Interviewer: The target is large ribosomal subunit protein bL21: MYAVFQSGGKQHRVSEGQVVRLEKLEKATGETVEFDSVLMVVNGEDVKIGAPVVTGAKVVAEVVAQGRGDKIKIVKFRRRKHSRKQQGHRQWFTEVKITGIQA

The starting nanobody, numbered sequentially along its chain, is: QVQLVESGGGLVQAGDSLRLSCAASGRSIIFLDDGWFRQALGKEREFVAVIKLLTGETYYTDSVKGRFTISRDNAKNTVYLQMNSLKPEDTAVYYCARTDDVLNDEEEIKTGYKYWGQGTQVTVSS

Co-folded model of the target and the binder:
């Protein structure tokens, strides 16, 4: 069973027990979070595709860490003429463990 | 296994149109992102276009914007590339590329495909 949900403008394909990186959430480690922007749920041959969201579907997760973005993004800021404004921005992330998929 | 088969290539004159199709056969897979790539003789394979199943969003390389349109028929599990106003520089082998993963950024839409077709030749004479 897996779902695709949207968080921070990105799609995430997930299964229960998976740890994923999301755009920063204002949540403490150990907190439970629920995502209701679920675009698709697949359970064997049962496929639910949203228009755009699957009504009543949720992805449930627990915050396991807060952290900072990869070094490769910092290097790319220096290669573009318009990247000066981006050099001062650090990309924070929130890692969560998927604890359930409700469809 | 999954196999992708491109069709619709050929020899045409500058200004003509062609429509490429990519059908999937074998194991049933929900493709989340579908793309077209091309490779001209002696050059590296380059990204042309992508369509995303769940949002319907499309992205194109700059040299084809306004001339090429990617689309998808979900009932037929087929992705298309409509190529209008063809130019000699569009001459290449065109590849269909599809994945059941999500692709979230410009680098991923250029590199993140699991399944590839064998290609179809498009030749545009001046």

Designer: All structures and binding effects here are computed estimates that experiments would have to confirm.

Interviewer: Is the L54K/D100F variant a stronger binder than the reference, our best design so far, or a weaker one?

Designer: Much weaker, by prediction, with no reliable placement on the target. In the reference, Leu54 in CDR2 rests against the target's Val4, Leu39 and Met40, while Asp100 in CDR3 forms a salt bridge and a backbone hydrogen bond with target Arg13. Lysine brings charge to a greasy patch, and phenylalanine cannot form the salt bridge. Either could hurt.

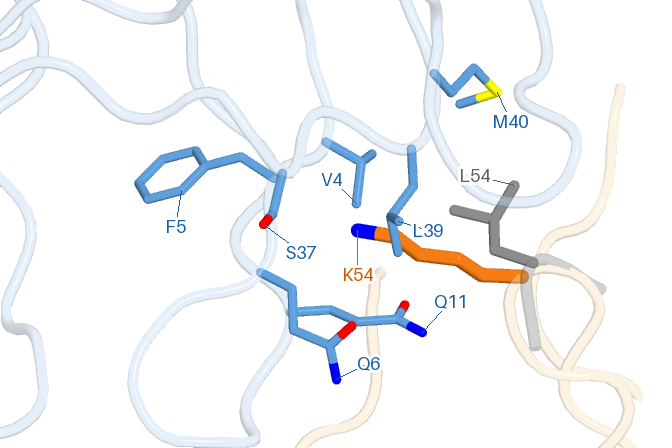
L54K on the earlier pose near target Val4, Leu39 and Met40, with the old side chain gray, the new one orange and target residues blue. Here and below, any dashes link polar atoms that lie close in one sampled model; the text goes by what most predictions agree on, which may be fewer bonds.

Interviewer: If the reference acquires I30L/L54K/N104S, which way would binding move?

Designer: Sharply downward, most likely, and the pose becomes uncertain. Besides again charging position 54, this alters Ile30 in CDR1, which touches target Val47, and Asn104 in CDR3, which lies against target Lys10 and hydrogen-bonds to Gln11's backbone. Serine may be too short for that job.

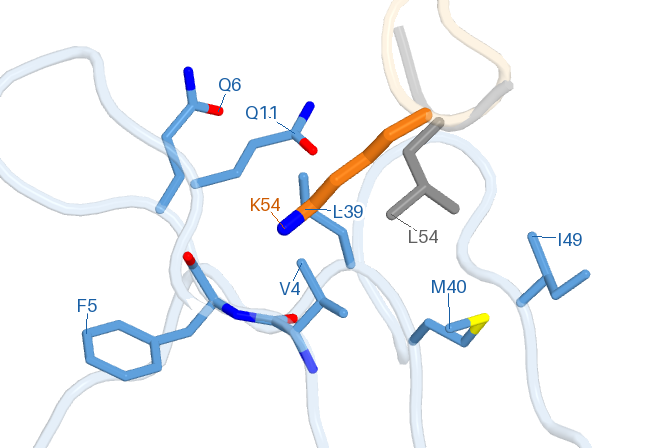
L54K on the earlier pose, near target Val4, Leu39 and Met40.

Interviewer: In the model, does K52R tighten or loosen the complex?

Designer: Neither; it is about unchanged. Both side chains at this CDR2 position are positive and only graze target Gln11. The binder's Val102 gains contact with target Arg13, without evident benefit, so the reference stays.

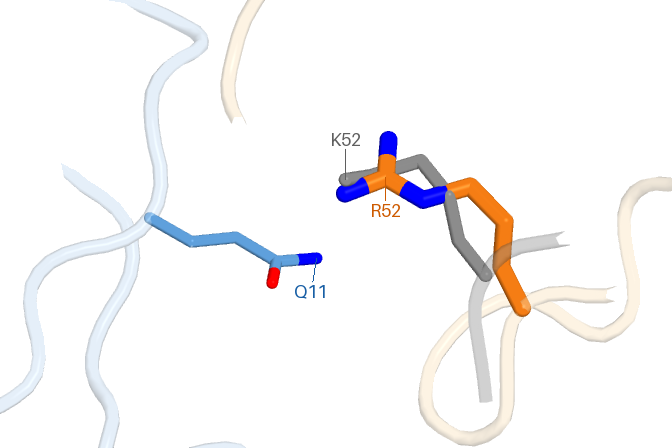
K52R beside target Gln11.

Interviewer: Is D100T/D101Q/V102F stronger or weaker?

Designer: Far weaker in the prediction, which finds no dependable pose. Both aspartates near target Arg13 lose their charge, although Asp101 only brushed it. Val102, which sat against target Val4 and Gln11, becomes a bulky ring. Lost attraction and crowding are both plausible.

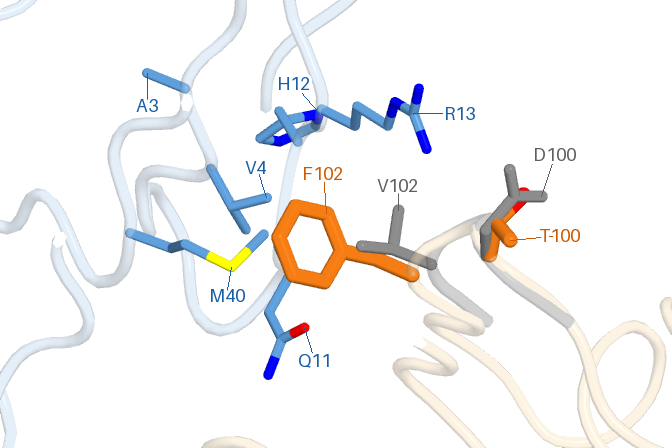
V102F and D100T on the earlier pose, near target Val4, Gln11 and Arg13.

Interviewer: Where would L32E/D100W/D101E take binding?

Designer: Probably a long way down; the model cannot settle on an arrangement. Leu32 in CDR1 gave target Met40 a nonpolar partner, a role glutamate suits poorly. Tryptophan removes Asp100's salt bridge, and keeping an acid at 101 does not rescue the combination.

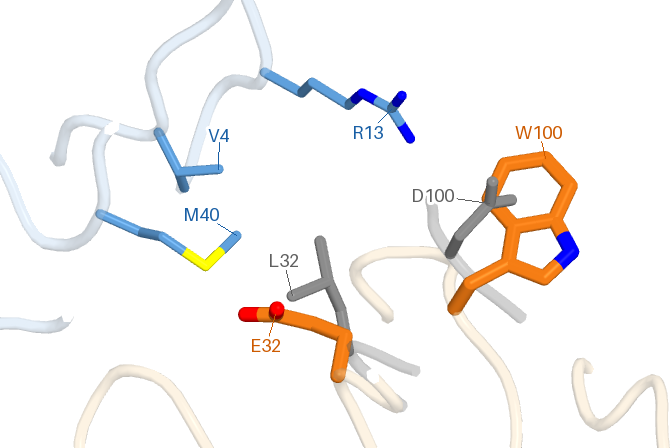
L32E and D100W near target Val4, Arg13 and Met40.

Interviewer: Does I30V/K52D tighten the modelled complex?

Designer: It loosens it greatly, leaving no trustworthy pose. Valine shortens the side chain that reached target Val47, and aspartate reverses the charge near target Gln11. The old contacts are too modest to explain so large a loss.

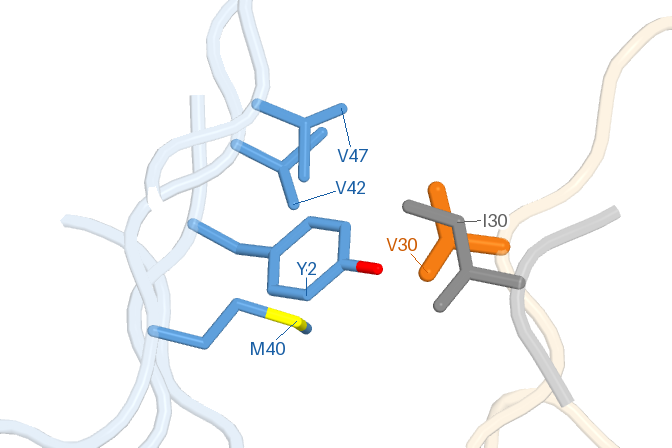
I30V near target Met40, Val42 and Val47.

Interviewer: Which describes L54F alone, stronger or weaker?

Designer: Weaker, as predicted. Phenylalanine keeps leucine's contacts with target Val4, Leu39 and Met40 and adds Gln11, but the binder's Val102 loses Val4. I infer that this patch needs the right shape as well as a hydrophobic partner.

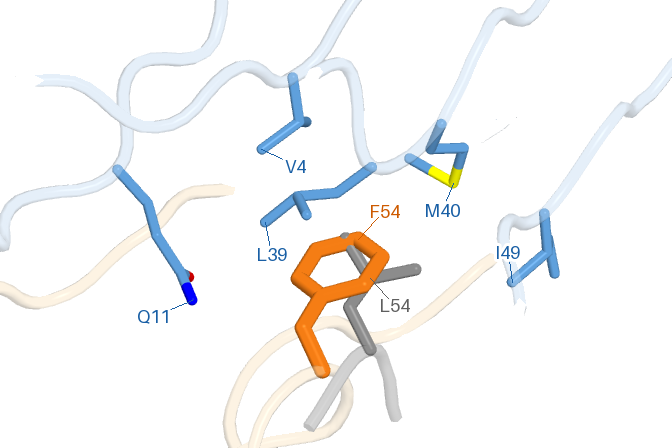
L54F among target Val4, Gln11, Leu39 and Met40.

Interviewer: Suppose the reference takes L32I/K52Q/E107R.

Designer: Expected binding goes down. Ile32 still meets target Met40, Gln52 gives up the light touch on target Gln11, and the binder's Leu54 picks up that residue. Position 107 in CDR3 has no lasting contact either way. These small differences do not identify a cause.

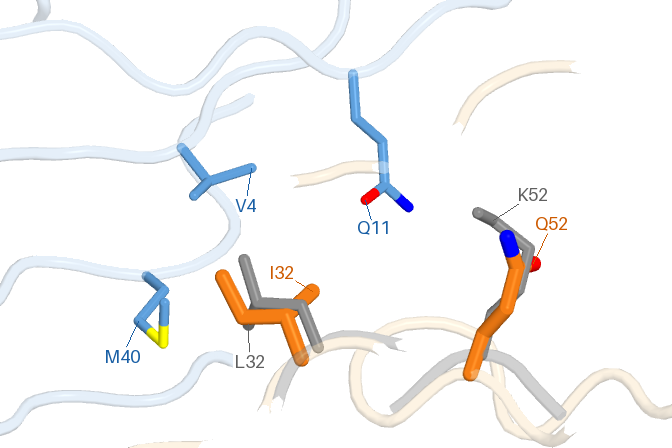
L32I and K52Q near target Val4, Gln11 and Met40.

Interviewer: Does L54W/D101M tighten or loosen things?

Designer: It loosens the modelled complex severely, and no convincing pose emerges. Tryptophan may fit Leu54's patch poorly, as phenylalanine apparently did, but methionine also removes a negative charge beside target Arg13.

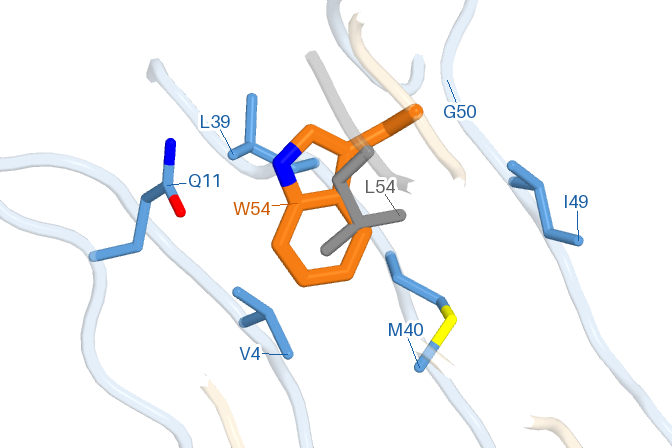
L54W near target Val4, Leu39 and Met40.

Interviewer: Is I30L/V102L a stronger binder or a weaker one?

Designer: A weaker one, the model says. Leu30 trades target Val47 for Met40 and Ile49. Leu102 keeps target Val4 and Gln11 and adds His12 and Arg13, while the binder's Asp100 loses its salt bridge. The extra contact may come at that charge pair's expense.

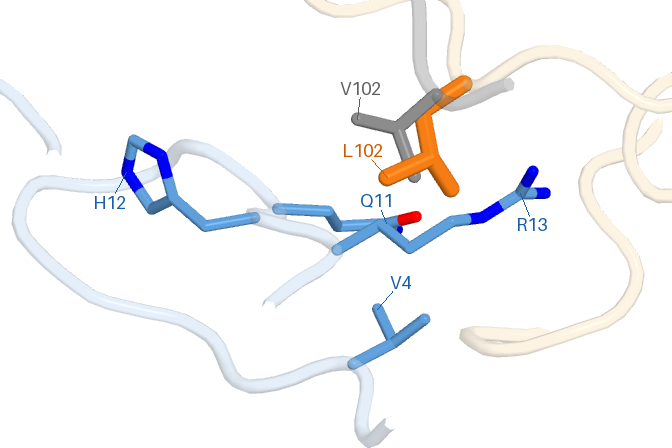
V102L beside target Val4, Gln11, His12 and Arg13.

Interviewer: Which direction would K52S/L54T/D100G send binding?

Designer: Steeply downward, most likely, with the placement unresolved. Serine shortens the residue near target Gln11, threonine offers the hydrophobic patch less nonpolar surface, and glycine removes the acid paired with target Arg13. Their effects cannot be separated.

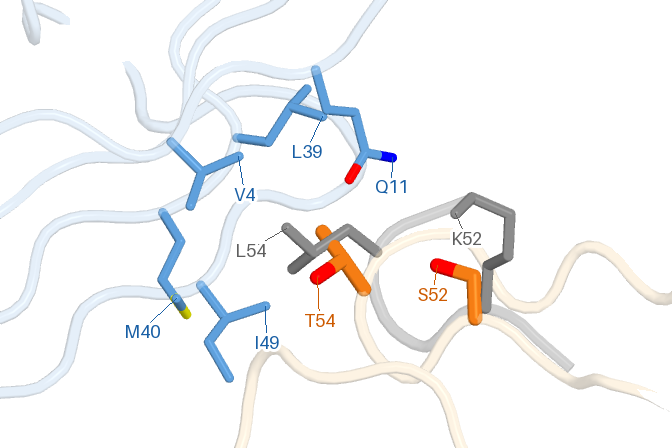
L54T and K52S on the earlier pose, near target Gln11, Leu39 and Met40.

Interviewer: What does D105T do to the modelled complex?

Designer: It tightens it, and becomes the reference. Asp105 in CDR3 had no stable partner, whereas threonine lightly touches Lys73 and Val75 in a target loop. The pose shifts, and the binder's Val102 leaves target Val4. Threonine's methyl group may suit Val75, though the repositioning could matter more.

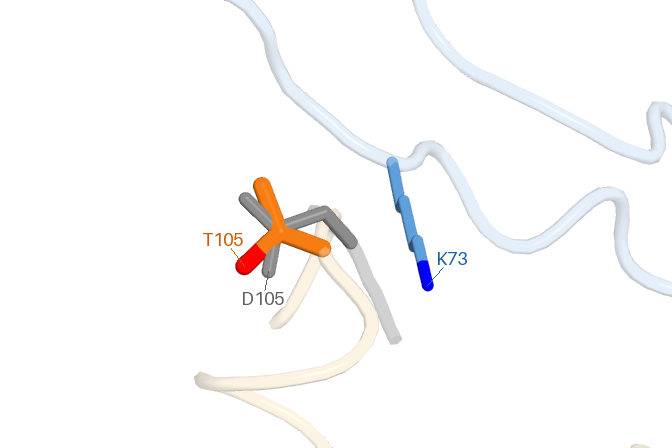
D105T near target Lys73, with the old binder laid onto the new pose.

Interviewer: Against that reference, is N104I/E106K stronger or weaker?

Designer: Predicted to be far weaker, with no credible pose. Isoleucine lacks the amide Asn104 can offer target Gln11. Glu106 in CDR3 lay against target Val75 and made a backbone-to-backbone hydrogen bond with Lys73, so lysine there could bring like charges together.

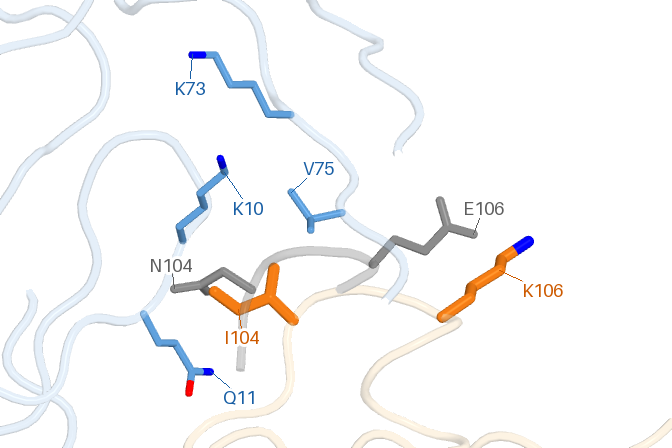
N104I and E106K near target Lys10, Gln11, Lys73 and Val75.

Interviewer: If this reference acquires L54F, where would binding go?

Designer: Far down, by prediction. The ring again adds target Gln11 to leucine's contacts. Now the binder's Asn104 loses target Lys10, and its Lys114 approaches the likewise positive target Arg13. In both backgrounds, the ring seems to disturb contacts elsewhere.

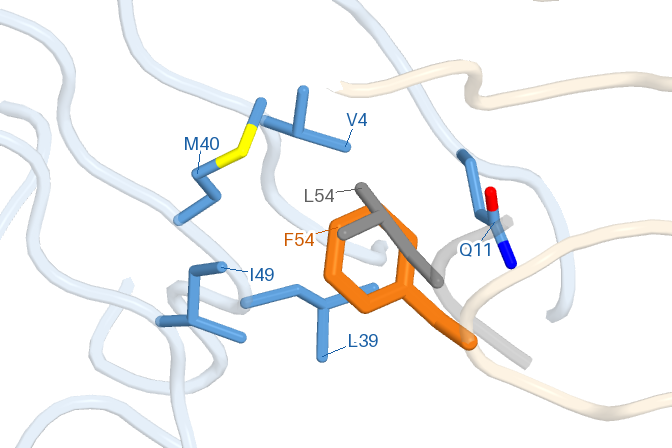
L54F among target Val4, Gln11, Leu39 and Met40.

Interviewer: Does L54I/N104Y/E106W tighten or loosen the complex?

Designer: It loosens it drastically in the model, and the pose is undetermined. Isoleucine branches differently against the hydrophobic patch, while large rings replace the polar residues beside target Gln11 and Lys73. This cannot tell us whether isoleucine alone is tolerated.

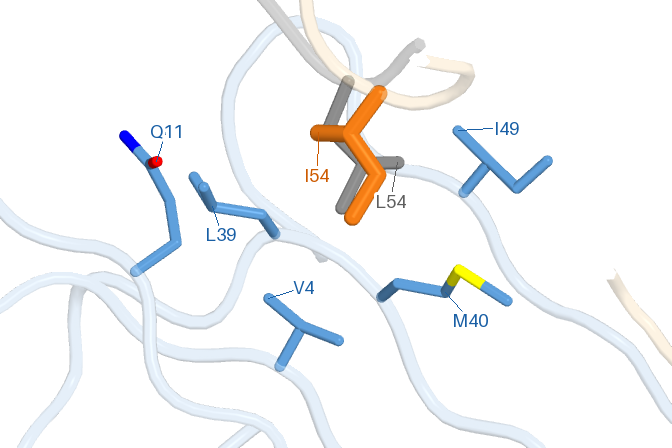
L54I near target Val4, Leu39 and Met40.

Interviewer: Is E57D stronger or weaker?

Designer: Neither; predicted binding is roughly equivalent, so the reference stays. Glu57 in CDR2 leans on target Phe77, and the shorter aspartate loses that contact, which therefore seems dispensable.

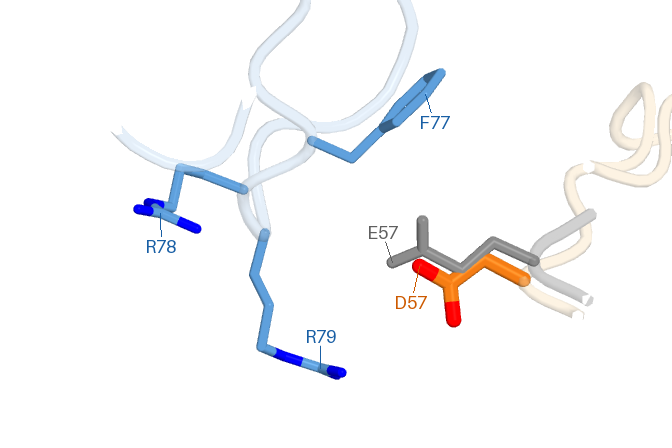
E57D near target Phe77, Arg78 and Arg79.

Interviewer: Which way would K52R/L103I move binding?

Designer: Upward, most likely, and both changes carry forward. Lys52 contacts target Phe77 in this pose, and the longer arginine reaches both Phe77 and Gln11. Position 103 in CDR3 skims Phe77 before and after, while the binder's Asn104 gains a backbone-to-backbone hydrogen bond with target Val75. K52R was neutral earlier, so the gain could reflect the shifted pose, Ile103 or both.

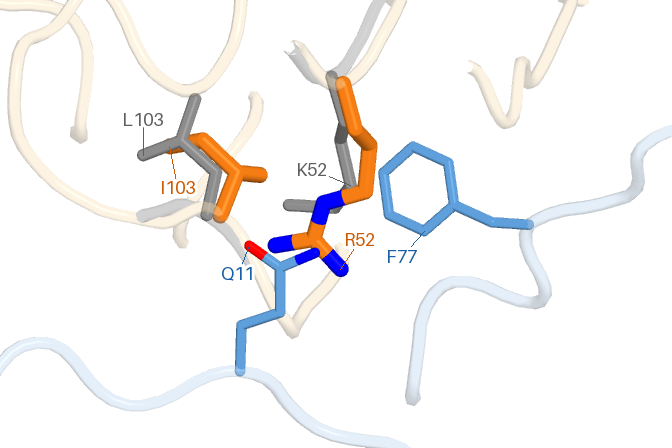
K52R and L103I near target Gln11 and Phe77.

Interviewer: In the model, does T58R/T99S/K110R tighten or loosen the complex?

Designer: It tightens it, giving a new reference. Yet position 58 in CDR2 loses a backbone hydrogen bond with target Arg78, and the binder's Val50 leaves target Phe77. Positions 99 and 110 in CDR3 have no persistent partner before or after. The contacts do not explain this gain.

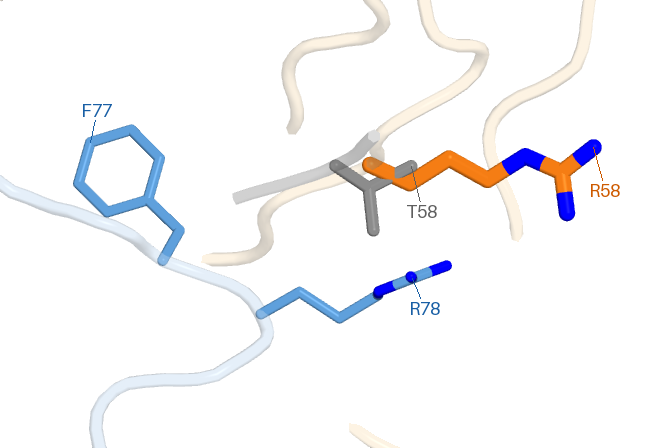
T58R near target Phe77 and Arg78.

Interviewer: Is D101Q/V102L stronger or weaker?

Designer: Much weaker, by prediction. Gln101 still lies against target Arg13 but lacks aspartate's charge. Leu102 extends beyond target Gln11 to His12 and Arg13, while the binder's Asn104 loses its Lys10 contact and its bond to Gln11's backbone. As before, enlarging 102 accompanies a lost polar interaction nearby, suggesting limited room.

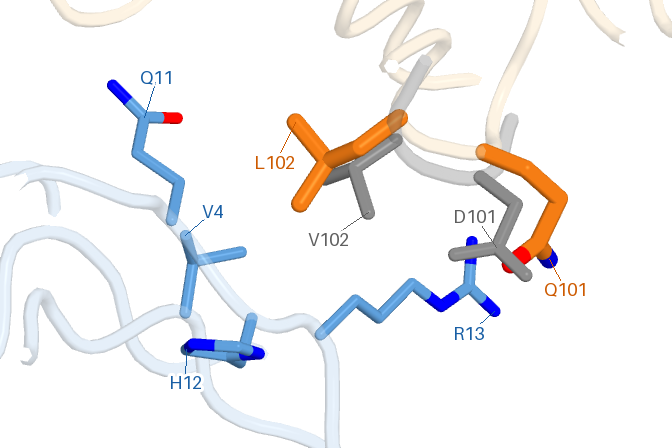
V102L and D101Q near target Gln11, His12 and Arg13.

Interviewer: Which design comes out best overall?

Designer: The one carrying K52R/T58R/T99S/L103I/D105T/K110R, with a confidently modelled interface and far better predicted binding than the start: QVQLVESGGGLVQAGDSLRLSCAASGRSIIFLDDGWFRQALGKEREFVAVIRLLTGERYYTDSVKGRFTISRDNAKNTVYLQMNSLKPEDTAVYYCARSDDVINTEEEIRTGYKYWGQGTQVTVSS

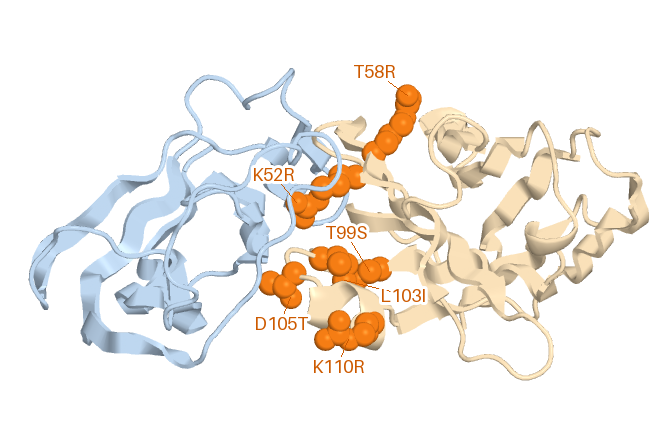
The final complex, with the target pale blue, the binder pale orange and side chains that differ from the start as orange spheres.

Interviewer: What does this target want from a binder?

Designer: The predictions favor medium-sized aliphatic side chains on its hydrophobic strands: binder Leu54 against Val4, Leu39 and Met40, Leu32 against Met40, and Ile30 against Met40 and Val47.

In CDR3, they favor Asp100 and Asp101 beside target Arg13, although the final model shows Asp100's backbone hydrogen bond without the salt bridge. They also favor a compact Val102 against target Gln11, and Asn104 touching target Lys10 and bonding to Gln11's backbone. The binder's long Arg52 meets Gln11 too, while its Tyr59 and Glu106 engage the target's loop at Phe77 and Lys73. Threonine at 105 is the one change that improves the prediction on its own.

The predictions argue against an aromatic ring at 54. Less certainly, because these changes came in combinations, they disfavor charge on the hydrophobic patch, bulk at 102, and replacing Asp100, Asp101, Asn104 or Glu106. Above all, they warn against adding contacts that cost the polar interactions around target Gln11 and Arg13.